# A nanobody interface on zebrafish NUDT18

A lysine near the end of a helix stood out on the surface of the target, the 8-oxo-dGDP phosphatase NUDT18 of Danio rerio. In the starting model, a 125-residue nanobody leaned against it with CDR1 and hydrogen-bonded to its backbone with CDR2, while CDR3 lay across the adjoining surface. The structures and every reported effect came from computer prediction, not from measurement.

Target sequence: MDSQSSILEENLEKILRGEGLEFDSVAEQVDPVTLRKNVCYIVGAVIFNSKEEVLMVQEAKRECYGRWYLPAGRMEECESILEALQREVREEAGIDCQPITLLLVQEQGPRWVRFIFLAEETGGSLKTTAEADDESLQAHWWDRKSPLPLRAHDILSLIDAGLKYRRNPWFPVTQPVDFPCHVVCQRLFLTFISSRADADDRLWLLMSNNNTSHHPRLPIVVSFRTYISKAVSKLIEDCMPSSYISVHIRGILGVQHNGRIPGKTDGICFNTLVLLENTEEGAEIGSPPSLETDCYRWQEVTNQGLKAKIIERIKDGSVLPFQSL

Starting nanobody: QVQLQESGGGLVQAGGSLRLSCTTSGYKFFFWSMSWFRQAPGEEREFVGAIAANGYKTDYADSVEGRFTISRDNAKNTFYLQMNSLKTEDTAVYYCARDIWGYSNGLTEESFDYWGQGTQVTVSS

In silico complex, binder last:
């Protein structure tokens, strides 16, 4: 085993554990994104008490005055995603919290991303109407049954995602990790698995050909003007044009963000698990699709321990959902 | 092409048991989570339960928890719903479905790309 293969396998293990990697360079001349100028990040919290009631805040904004929602708000300069979550819950509900895991990432392209967390109460006290301000009027624990005038019903599926996680937790938990990034992008853990029914599975990863690097690297796709999820489909169309290859974003293995230097580290890197499926009936499928470019290559995963971990992660199915709105 | 086919429906007395099967083809079955749904006449389709691709994680609607069990046999490309202690309220057409997101528990129908044609279950009193 050479040192390049050992380094790659080590990096793949880190990503599978939900750890980060130092952000790889992207194409030259890509301008950094800037929070509140050309990207907007929203944090939201699902918090249950011991009675399985969910924390709700009563909106103070004119457009939705008096209606109820989850604690949620925009991320501010120089804060991490976790700091923004804790600040918003404190400001709107009076509650201190500890994040447990991301439950869902929602997106409308690189300009708008929402992070929904499961979190637990660690202190504070519910905001009362005497403490009403521009952030919120008050906070309550909702039994999820009594009539409550909701600002919007989208939160019902978010609350259900929190309940689902409590019944079937995944490990490792998915939390943002402290790594700087200047663009909104995805590092692709892009897999192809042989579909021969009577043979052992063979697993392939798409790797970037980077002539300036001594180590194979996972591909990075940057999102400029389209939905973040669509950037993956664009890469596949460009290098593997075929009508019978389906692209399945299985979810997010990790989220990298730092936010400490406005206009320089306001980006996010998603480590994204992708599964390719060949849907052509009757096709012989023993090898990954041919590549119509030399920018990428297929790397078979021959380390049996690592192969087993990747396949089990796919089979476990409990990865952070990535929803385009 | 991906195909899902339910079988095993029929008429059963209240308190009885029934086992539904969903046979799958055209894809690598053991990489995909699967769910059961049901639809009574005049009602929206509702989630019944889900099973992860590795078979170790299951989830059930509150209305069926403790009475229904989901399992899978990856060697036979078959996915099962064992229904015990049946009630007249369980009367519905039952569907199996493949999960786009790997394990979504059926929060919306858009989470599933392939559906079976359905099998009728009728529970008489």
């Amino acid at each position: 085993m050479d040192s390049q293969s050992s380094i790659l396998e080590e990096n793949l293990e880190k990503i599978l554990r939900g750890e980060g990697l130092e952000f790889d360079s992207v194409a030259e001349q890509v301008d950094p994104v800037t929070l509140r100028k050309n990207v907007c990040y929203i944090v939201g919290a699902v918090i249950f008490n011991s009675k399985e009631e969910v924390l709700m805040v009563q909106e103070a904004k004119r457009e939705c005055y008096g209606r109820w929602y989850l604690p949620a708000g925009r991320m501010e300069e120089c804060e991490s995603i976790l700091e923004a979550l804790q600040r918003e819950v404190r400001e709107e509900a009076g509650i201190d919290c500890q994040p447990i895991t991301l439950l869902l990432v929602q997106e409308q392209g690189p300009r708008w991303v929402r992070f929904i967390f499961l979190a637990e109460e660690t202190g504070g006290s519910l905001k009362t109407t005497a403490e009403a301000d521009d952030e919120s009027l008050q906070a309550h624990w909702w039994d999820r049954k009594s009539p409550l005038p909701l600002r919007a019903h989208d939160i019902l599926s978010l609350i259900d995602a929190g309940l689902k996680y409590r019944r079937n937790p995944w490990f490792p938990v998915t939390q943002p990790v402290d790594f700087p990034c200047h663009v909104v992008c995805q590092r692709l853990f892009l897999t192809f698995i042989s579909s021969r029914a009577d043979a052992d599975d063979r697993l392939w990863l798409l790797m970037s050909n980077n002539n300036t690097s001594h180590h194979p690297r996972l591909p990075i796709v940057v999102s400029f003007r389209t939905y973040i999820s669509k950037a993956v489909s664009k890469l596949i169309e460009d290098c593997m044009p075929s009508s019978y290859i389906s692209v399945h974003i299985r979810g997010i293995l990790g989220v990298q963000h730092n936010g400490r230097i406005p206009g320089k580290t306001d980006g996010i890197c998603f480590n994204t698990l992708v599964l390719l499926e060949n849907t052509e009936e009757g096709a012989e499928i023993g090898s990954p699709p041919s590549l119509e470019t030399d920018c990428y290559r297929w790397q078979e995963v021959t380390n049996q321990g690592l192969k087993a971990k990747i396949i089990e992660r796919i089979k476990d199915g409990s990865v952070l959902p990535f929803q385009s709105l | 092409q991906v195909q899902l086919q339910e079988s095993g429906g029929g008429l059963v007395q209240a308190g009885g048991s029934l086992r539904l099967s969903c046979t799958t083809s055209g894809y690598k079955f053991f990489f995909w989570s699967m769910s059961w749904f049901r639809q009574a006449p005049g009602e929206e389709r509702e989630f019944v339960g889900a099973i992860a691709a590795n078979g170790y994680k299951t989830d059930y609607a509150d209305s069926v928890e403790g009475r229904f069990t989901i399992s899978r046999d990856n060697a036979k490309n078959t996915f099962y719903l064992q229904m015990n202690s049946l009630k007249t309220e369980d009367t519905a057409v039952y569907y199996c479905a493949r999960d786009i997101w790997g394990y979504s528990n059926g929060l919306t129908e858009e989470s599933f790309d392939y559906w079976g044609q359905g099998t009728q279950v009728t529970v008489s009193s």

Residues are numbered sequentially along each chain, not by an antibody scheme. Each step was compared with the best design so far.

## CDR2 between the helix and a target loop

Step 1 introduced p.Ala52His into CDR2, where the alanine only grazed target Lys315 and Asp316. The modelled interaction became much weaker, and the mutation was dropped. The variant could not be placed reliably on the target, perhaps because an imidazole ring needed more room than the helix left.

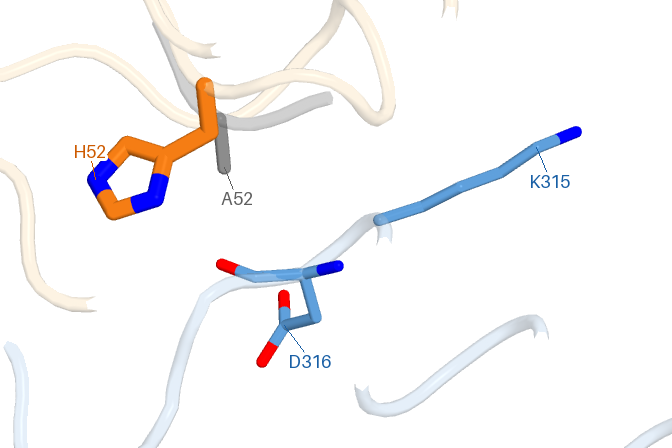
The site of p.Ala52His, with the old side chain in gray, the new one in orange, and target Lys315 and Asp316 in blue. In every panel, a dashed line is a polar contact in that particular model; the text follows the consensus of the predictions, so the two can differ.

Step 2, p.Lys57Gln, replaced a lysine that formed a salt bridge with target Asp316 and a hydrogen bond with target Ser318. The result was a far poorer predicted binder, so lysine stayed. No dependable binding geometry emerged. Glutamine can donate hydrogen bonds but is shorter and neutral, which suggested that reach, positive charge or both mattered here.

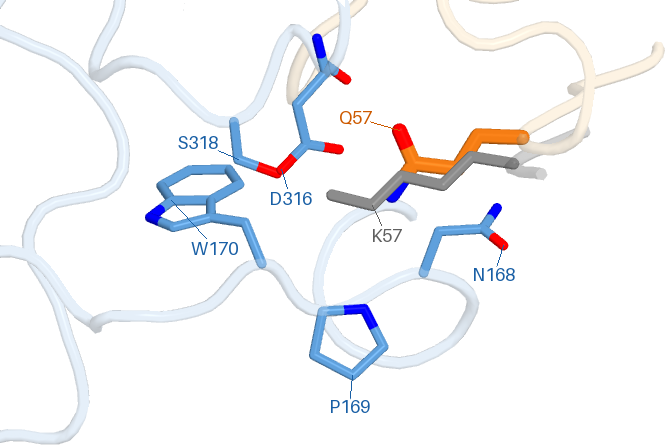
The mutation p.Lys57Gln beside target Asn168, Pro169, Trp170, Asp316 and Ser318.

Step 3 made p.Thr58Lys in a residue whose backbone hydrogen-bonded to target Asn168. It was predicted to be harmless but offered no advantage, and was not kept. Lys58 only brushed Asn168. Elsewhere, binder Tyr27 gained contacts with target Asn278 and Thr279, while contacts with target Ser318 and Phe322 disappeared. Gains and losses may have cancelled.

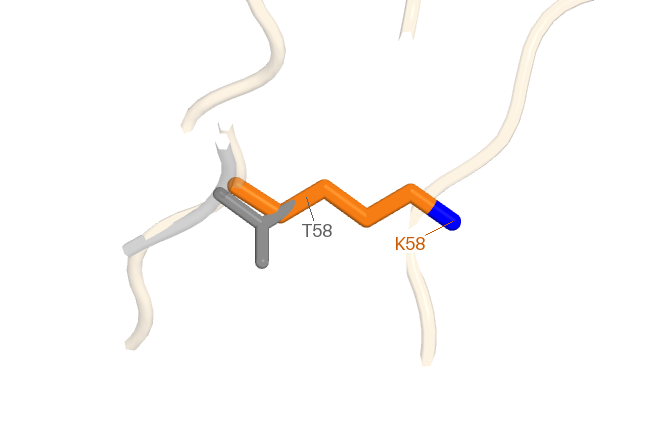
The site of p.Thr58Lys, with no target residue near enough to be drawn.

Step 4, p.Lys57Arg, again exchanged the lysine that met target Asp316 and Ser318. The modelled interaction became much stronger, making this the best design so far. Arg57 preserved the salt bridge, hydrogen-bonded to the backbone of target Pro169 and lay against target Trp170. Binder Asn105 and Leu107 also settled onto target Trp170 and Pro321, respectively, although binder Asp59 lost its salt bridge to target Arg167. The flat guanidinium group probably suited the site because it combines charge and hydrogen-bond donors with a face that can rest on an aromatic ring.

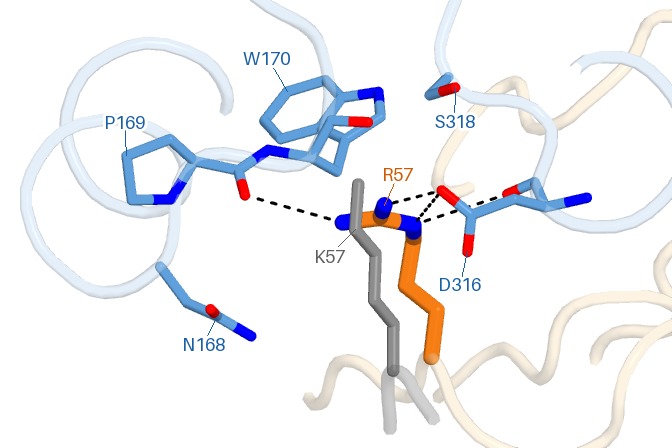
The mutation p.Lys57Arg among target Asn168, Pro169, Trp170, Asp316 and Ser318.

## The space opposite target Asp316

Step 5 repeated p.Ala52His in the Arg57 background, where the alanine now rested on target Asp316. The mutation was predicted to be very harmful and was discarded. Once more there was no trustworthy placement, consistent with a space too tight for the ring in either background.

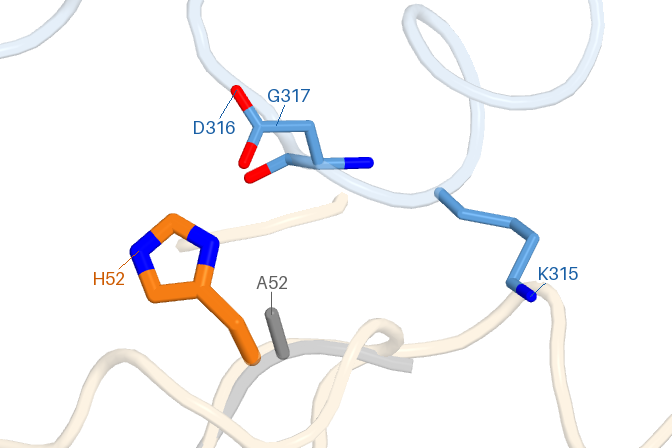
The mutation p.Ala52His facing target Lys315, Asp316 and Gly317.

Step 6, p.Ala52Asn, put a small amide in place of the same methyl contact with Asp316. The modelled interaction was essentially unchanged, and alanine was retained. Asn52 hydrogen-bonded to both the backbone and side chain of Asp316, but binder Asn54 lost its own hold on that residue. Binder Asn105 also left target Trp170, while binder Tyr27 gained contacts with target Asn278, Ala283 and Ile285. The new bonds appeared to replace existing ones rather than add to them.

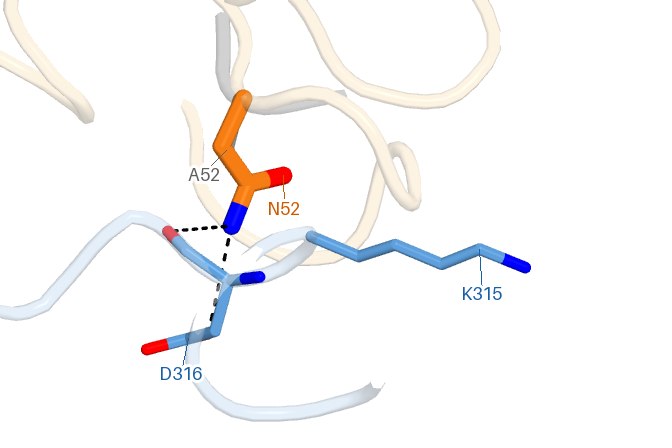
The mutation p.Ala52Asn next to target Lys315 and Asp316.

Step 7 tested p.Ala52Lys, placing a positive side chain where alanine touched the acidic Asp316. This was a much poorer predicted binder and was set aside. Without a credible model of the complex, the cause remained uncertain, but lysine's length probably outweighed any benefit of opposite charges.

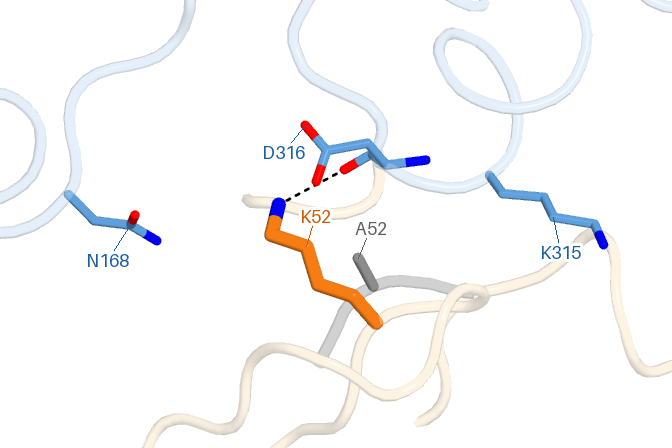
The mutation p.Ala52Lys with target Asn168, Lys315 and Asp316.

Step 8, p.Ala52Thr, exchanged the alanine against Asp316 for a short, branched residue. It was predicted to be very helpful and was carried forward with Arg57. Thr52 still lay against Asp316 without forming a new hydrogen bond, and Arg57 actually lost its salt bridge to that aspartate. The contacts therefore did not explain the gain. One reading of the series was that threonine filled a small space snugly, whereas alanine and asparagine were merely accommodated and histidine and lysine were too large.

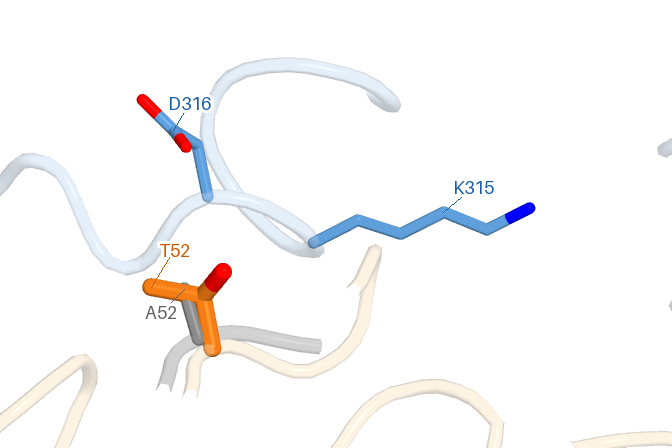
The mutation p.Ala52Thr opposite target Lys315 and Asp316.

## CDR1 and the flanking contacts

Step 9 combined p.Tyr27Met + p.Phe31Ser + p.Arg57Trp. Tyr27 had lightly touched target Ser195, while Phe31 had rested on target Ile193 and Lys315 and bonded through its backbone to target Arg250. Arg57 had hydrogen-bonded to the backbone of target Asn168 and Pro169 and lain against Asn168 and Trp170. The modelled interaction weakened sharply, and the set was rejected. No reliable complex was obtained. Removing the Phe31 ring and removing the arginine were both plausible causes, but their effects could not be separated.

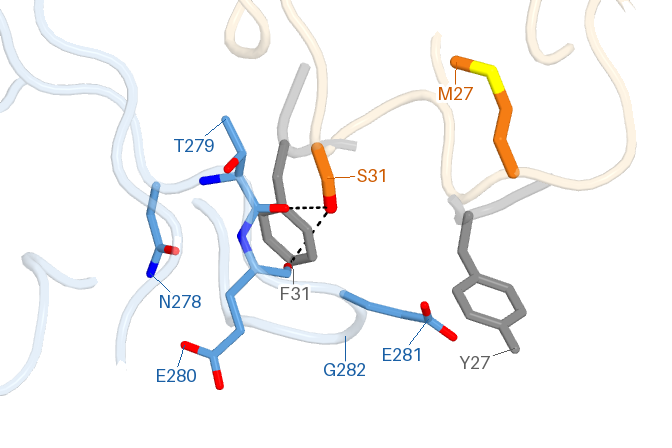
The mutations p.Phe31Ser + p.Tyr27Met near target Asn278 to Gly282, with the earlier binder superimposed on the new pose.

Step 10, p.Tyr27Ile + p.Phe31Gln + p.Arg57Gln, altered the same contacts around target Ser195, Ile193 and Trp170. It gave a far poorer predicted binder and was not retained. Its position on the target was again uncertain. Glutamine at 57 had been damaging alone in step 2, making it a reasonable suspect, although the CDR1 mutations may have contributed.

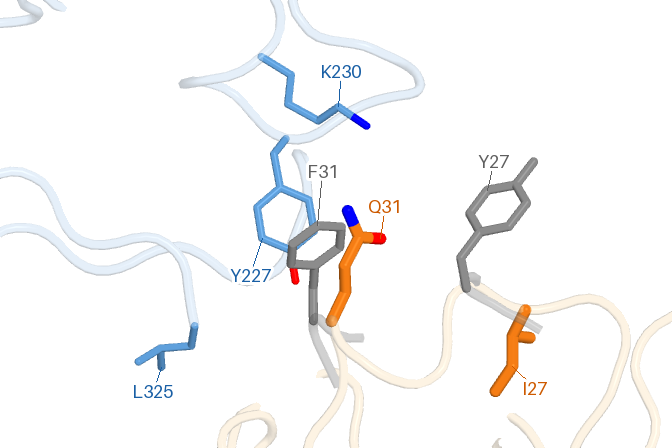
The mutations p.Phe31Gln + p.Tyr27Ile with target Tyr227, Lys230 and Leu325, the earlier binder being overlaid on the new pose.

Step 11 paired p.Arg57Trp + p.Gly102Gln. The arginine had engaged target Asn168 to Trp170, and Gly102 in CDR3 had shared a main-chain hydrogen bond with target Arg250. The pair was predicted to be very harmful, leaving the best design so far unchanged. No convincing arrangement was found. Tryptophan lacks arginine's charge and flexibility, and a side chain at 102 might obstruct the close approach of the backbones, so either could have been responsible.

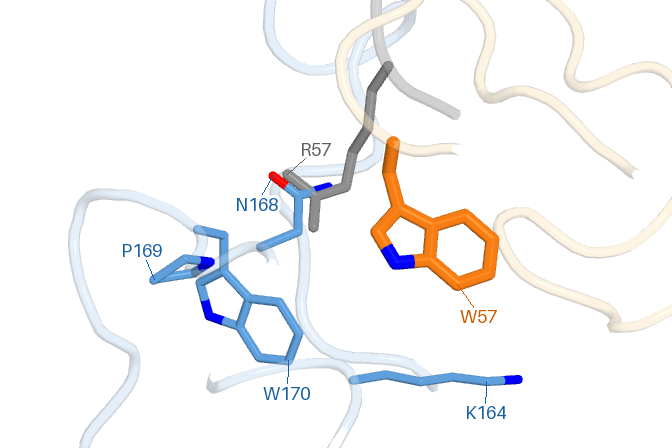
The mutation p.Arg57Trp alongside target Lys164, Asn168, Pro169 and Trp170.

Step 12 made p.Tyr27Phe + p.Phe30Tyr + p.Phe31Tyr. Tyr27 and Phe30 had skimmed target Ser195, Phe30 also brushing Lys315, and Phe31 had sat against Ile193 and Lys315. The modelled interaction became stronger, and all three mutations were kept. Tyr30 and Tyr31 both hydrogen-bonded to target Asp201, with Tyr31 preserving the earlier contacts of its position, while Phe27 only grazed target Glu277. Binder Ile100 gained a backbone hydrogen bond to target Arg250, and binder Leu107 lost contact with target Leu104. Adding hydroxyls near a carboxylate while keeping the rings was a likely explanation, though no single mutation could be credited.

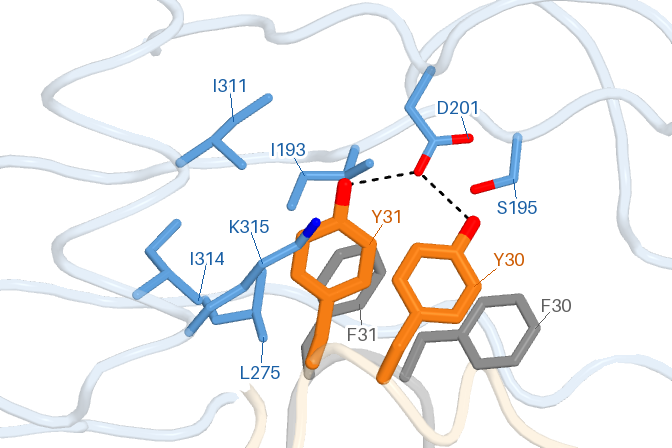
The mutations p.Phe31Tyr + p.Phe30Tyr with target residues including Ile193, Ser195, Asp201 and Lys315.

## The surface from target Arg250 to Trp170

Step 13 introduced p.Trp32Gln + p.Ala53Gln + p.Tyr103Gln. Trp32 had covered target His248, Arg250, Leu275 and Glu277. Ala53 had lain against target Lys315, bonded backbone to backbone, and Tyr103 had contacted target Trp170 and Gly317. The variant was a much poorer predicted binder and was discarded.

The nanobody adopted a different pose. Gln32 had no consistent partner, Gln53 made only glancing contacts, and Gln103 hydrogen-bonded to the backbone of target Ile249 and Arg250 and, through its own backbone, to Trp170. These bonds apparently could not compensate for the lost packing and the lost grip on Lys315.

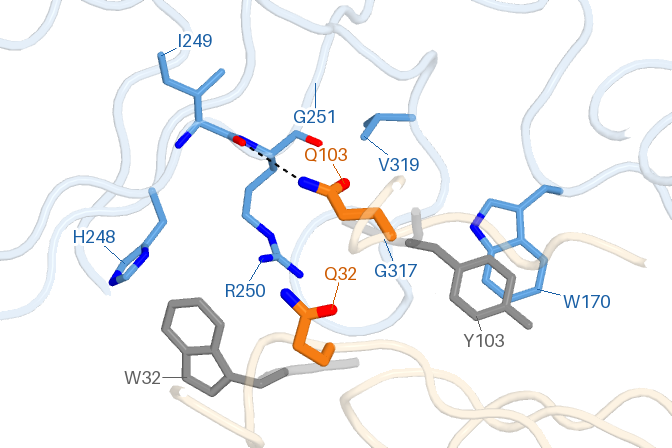
The mutations p.Tyr103Gln + p.Trp32Gln with target residues including Trp170, His248, Ile249, Arg250 and Gly317.

Step 14, p.Tyr103Met, changed only the tyrosine that rested on target Trp170 and Gly317. The modelled interaction became weaker, so tyrosine stayed. Met103 formed a backbone hydrogen bond to Trp170 but did not reproduce the packing. Binder Tyr31 lost its bond to target Arg250, and binder Asn54 its bonds to Lys315 and Asp316. Binder Asp59 gained a salt bridge with target Lys164, and Arg57 a contact with Asp316. A rigid ring may have seated the loops better than flexible methionine could.

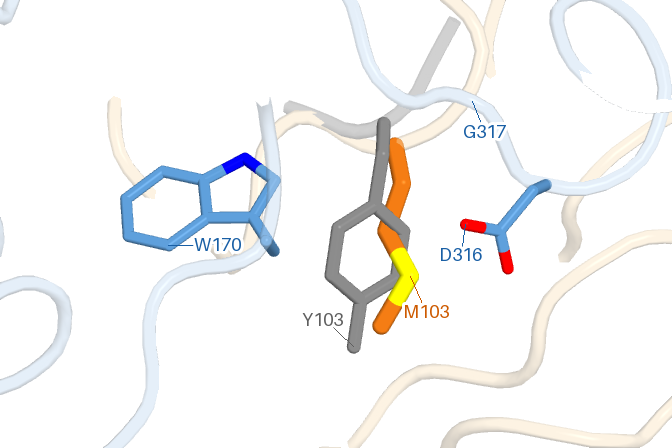
The mutation p.Tyr103Met beside target Trp170, Asp316 and Gly317.

## The interface as a whole

The best design overall was that of step 12, a far better predicted binder than the start, with a confidently modelled interface. It carried p.Tyr27Phe + p.Phe30Tyr + p.Phe31Tyr + p.Ala52Thr + p.Lys57Arg.

Final nanobody: QVQLQESGGGLVQAGGSLRLSCTTSGFKFYYWSMSWFRQAPGEEREFVGAITANGYRTDYADSVEGRFTISRDNAKNTFYLQMNSLKTEDTAVYYCARDIWGYSNGLTEESFDYWGQGTQVTVSS

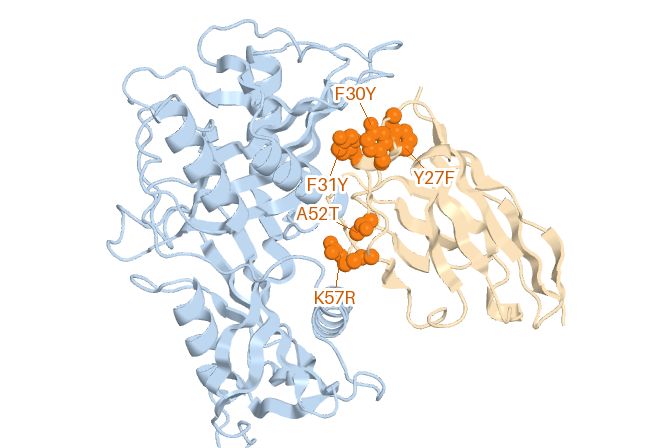
The final complex, with the target in pale blue, the binder in pale orange and the side chains that differ from the start as orange spheres.

The predictions most clearly favored a compact residue at binder position 52, preferably threonine, against target Asp316, and arginine at 57 against target Trp170. Between them, binder Ala53 and Asn54 held the backbone of target Lys315. In CDR1, tyrosines at 30 and 31, reaching target Asp201, were favored as part of a group, and in CDR3 tyrosine was preferred to methionine at 103.

Other contacts in the model were not tested individually. Binder Trp32 covered the target strands at His248 and Leu275, Arg98 paired with target Glu277, Trp101 lay on target Pro321 to Gln323, and Gly102 met the backbone of target Arg250. The predictions argued against long or bulky side chains at 52, glutamine at 57, and combinations that traded interface rings for smaller polar groups. Overall, they favored a close fit at the helix end, with aromatic packing preserved around it.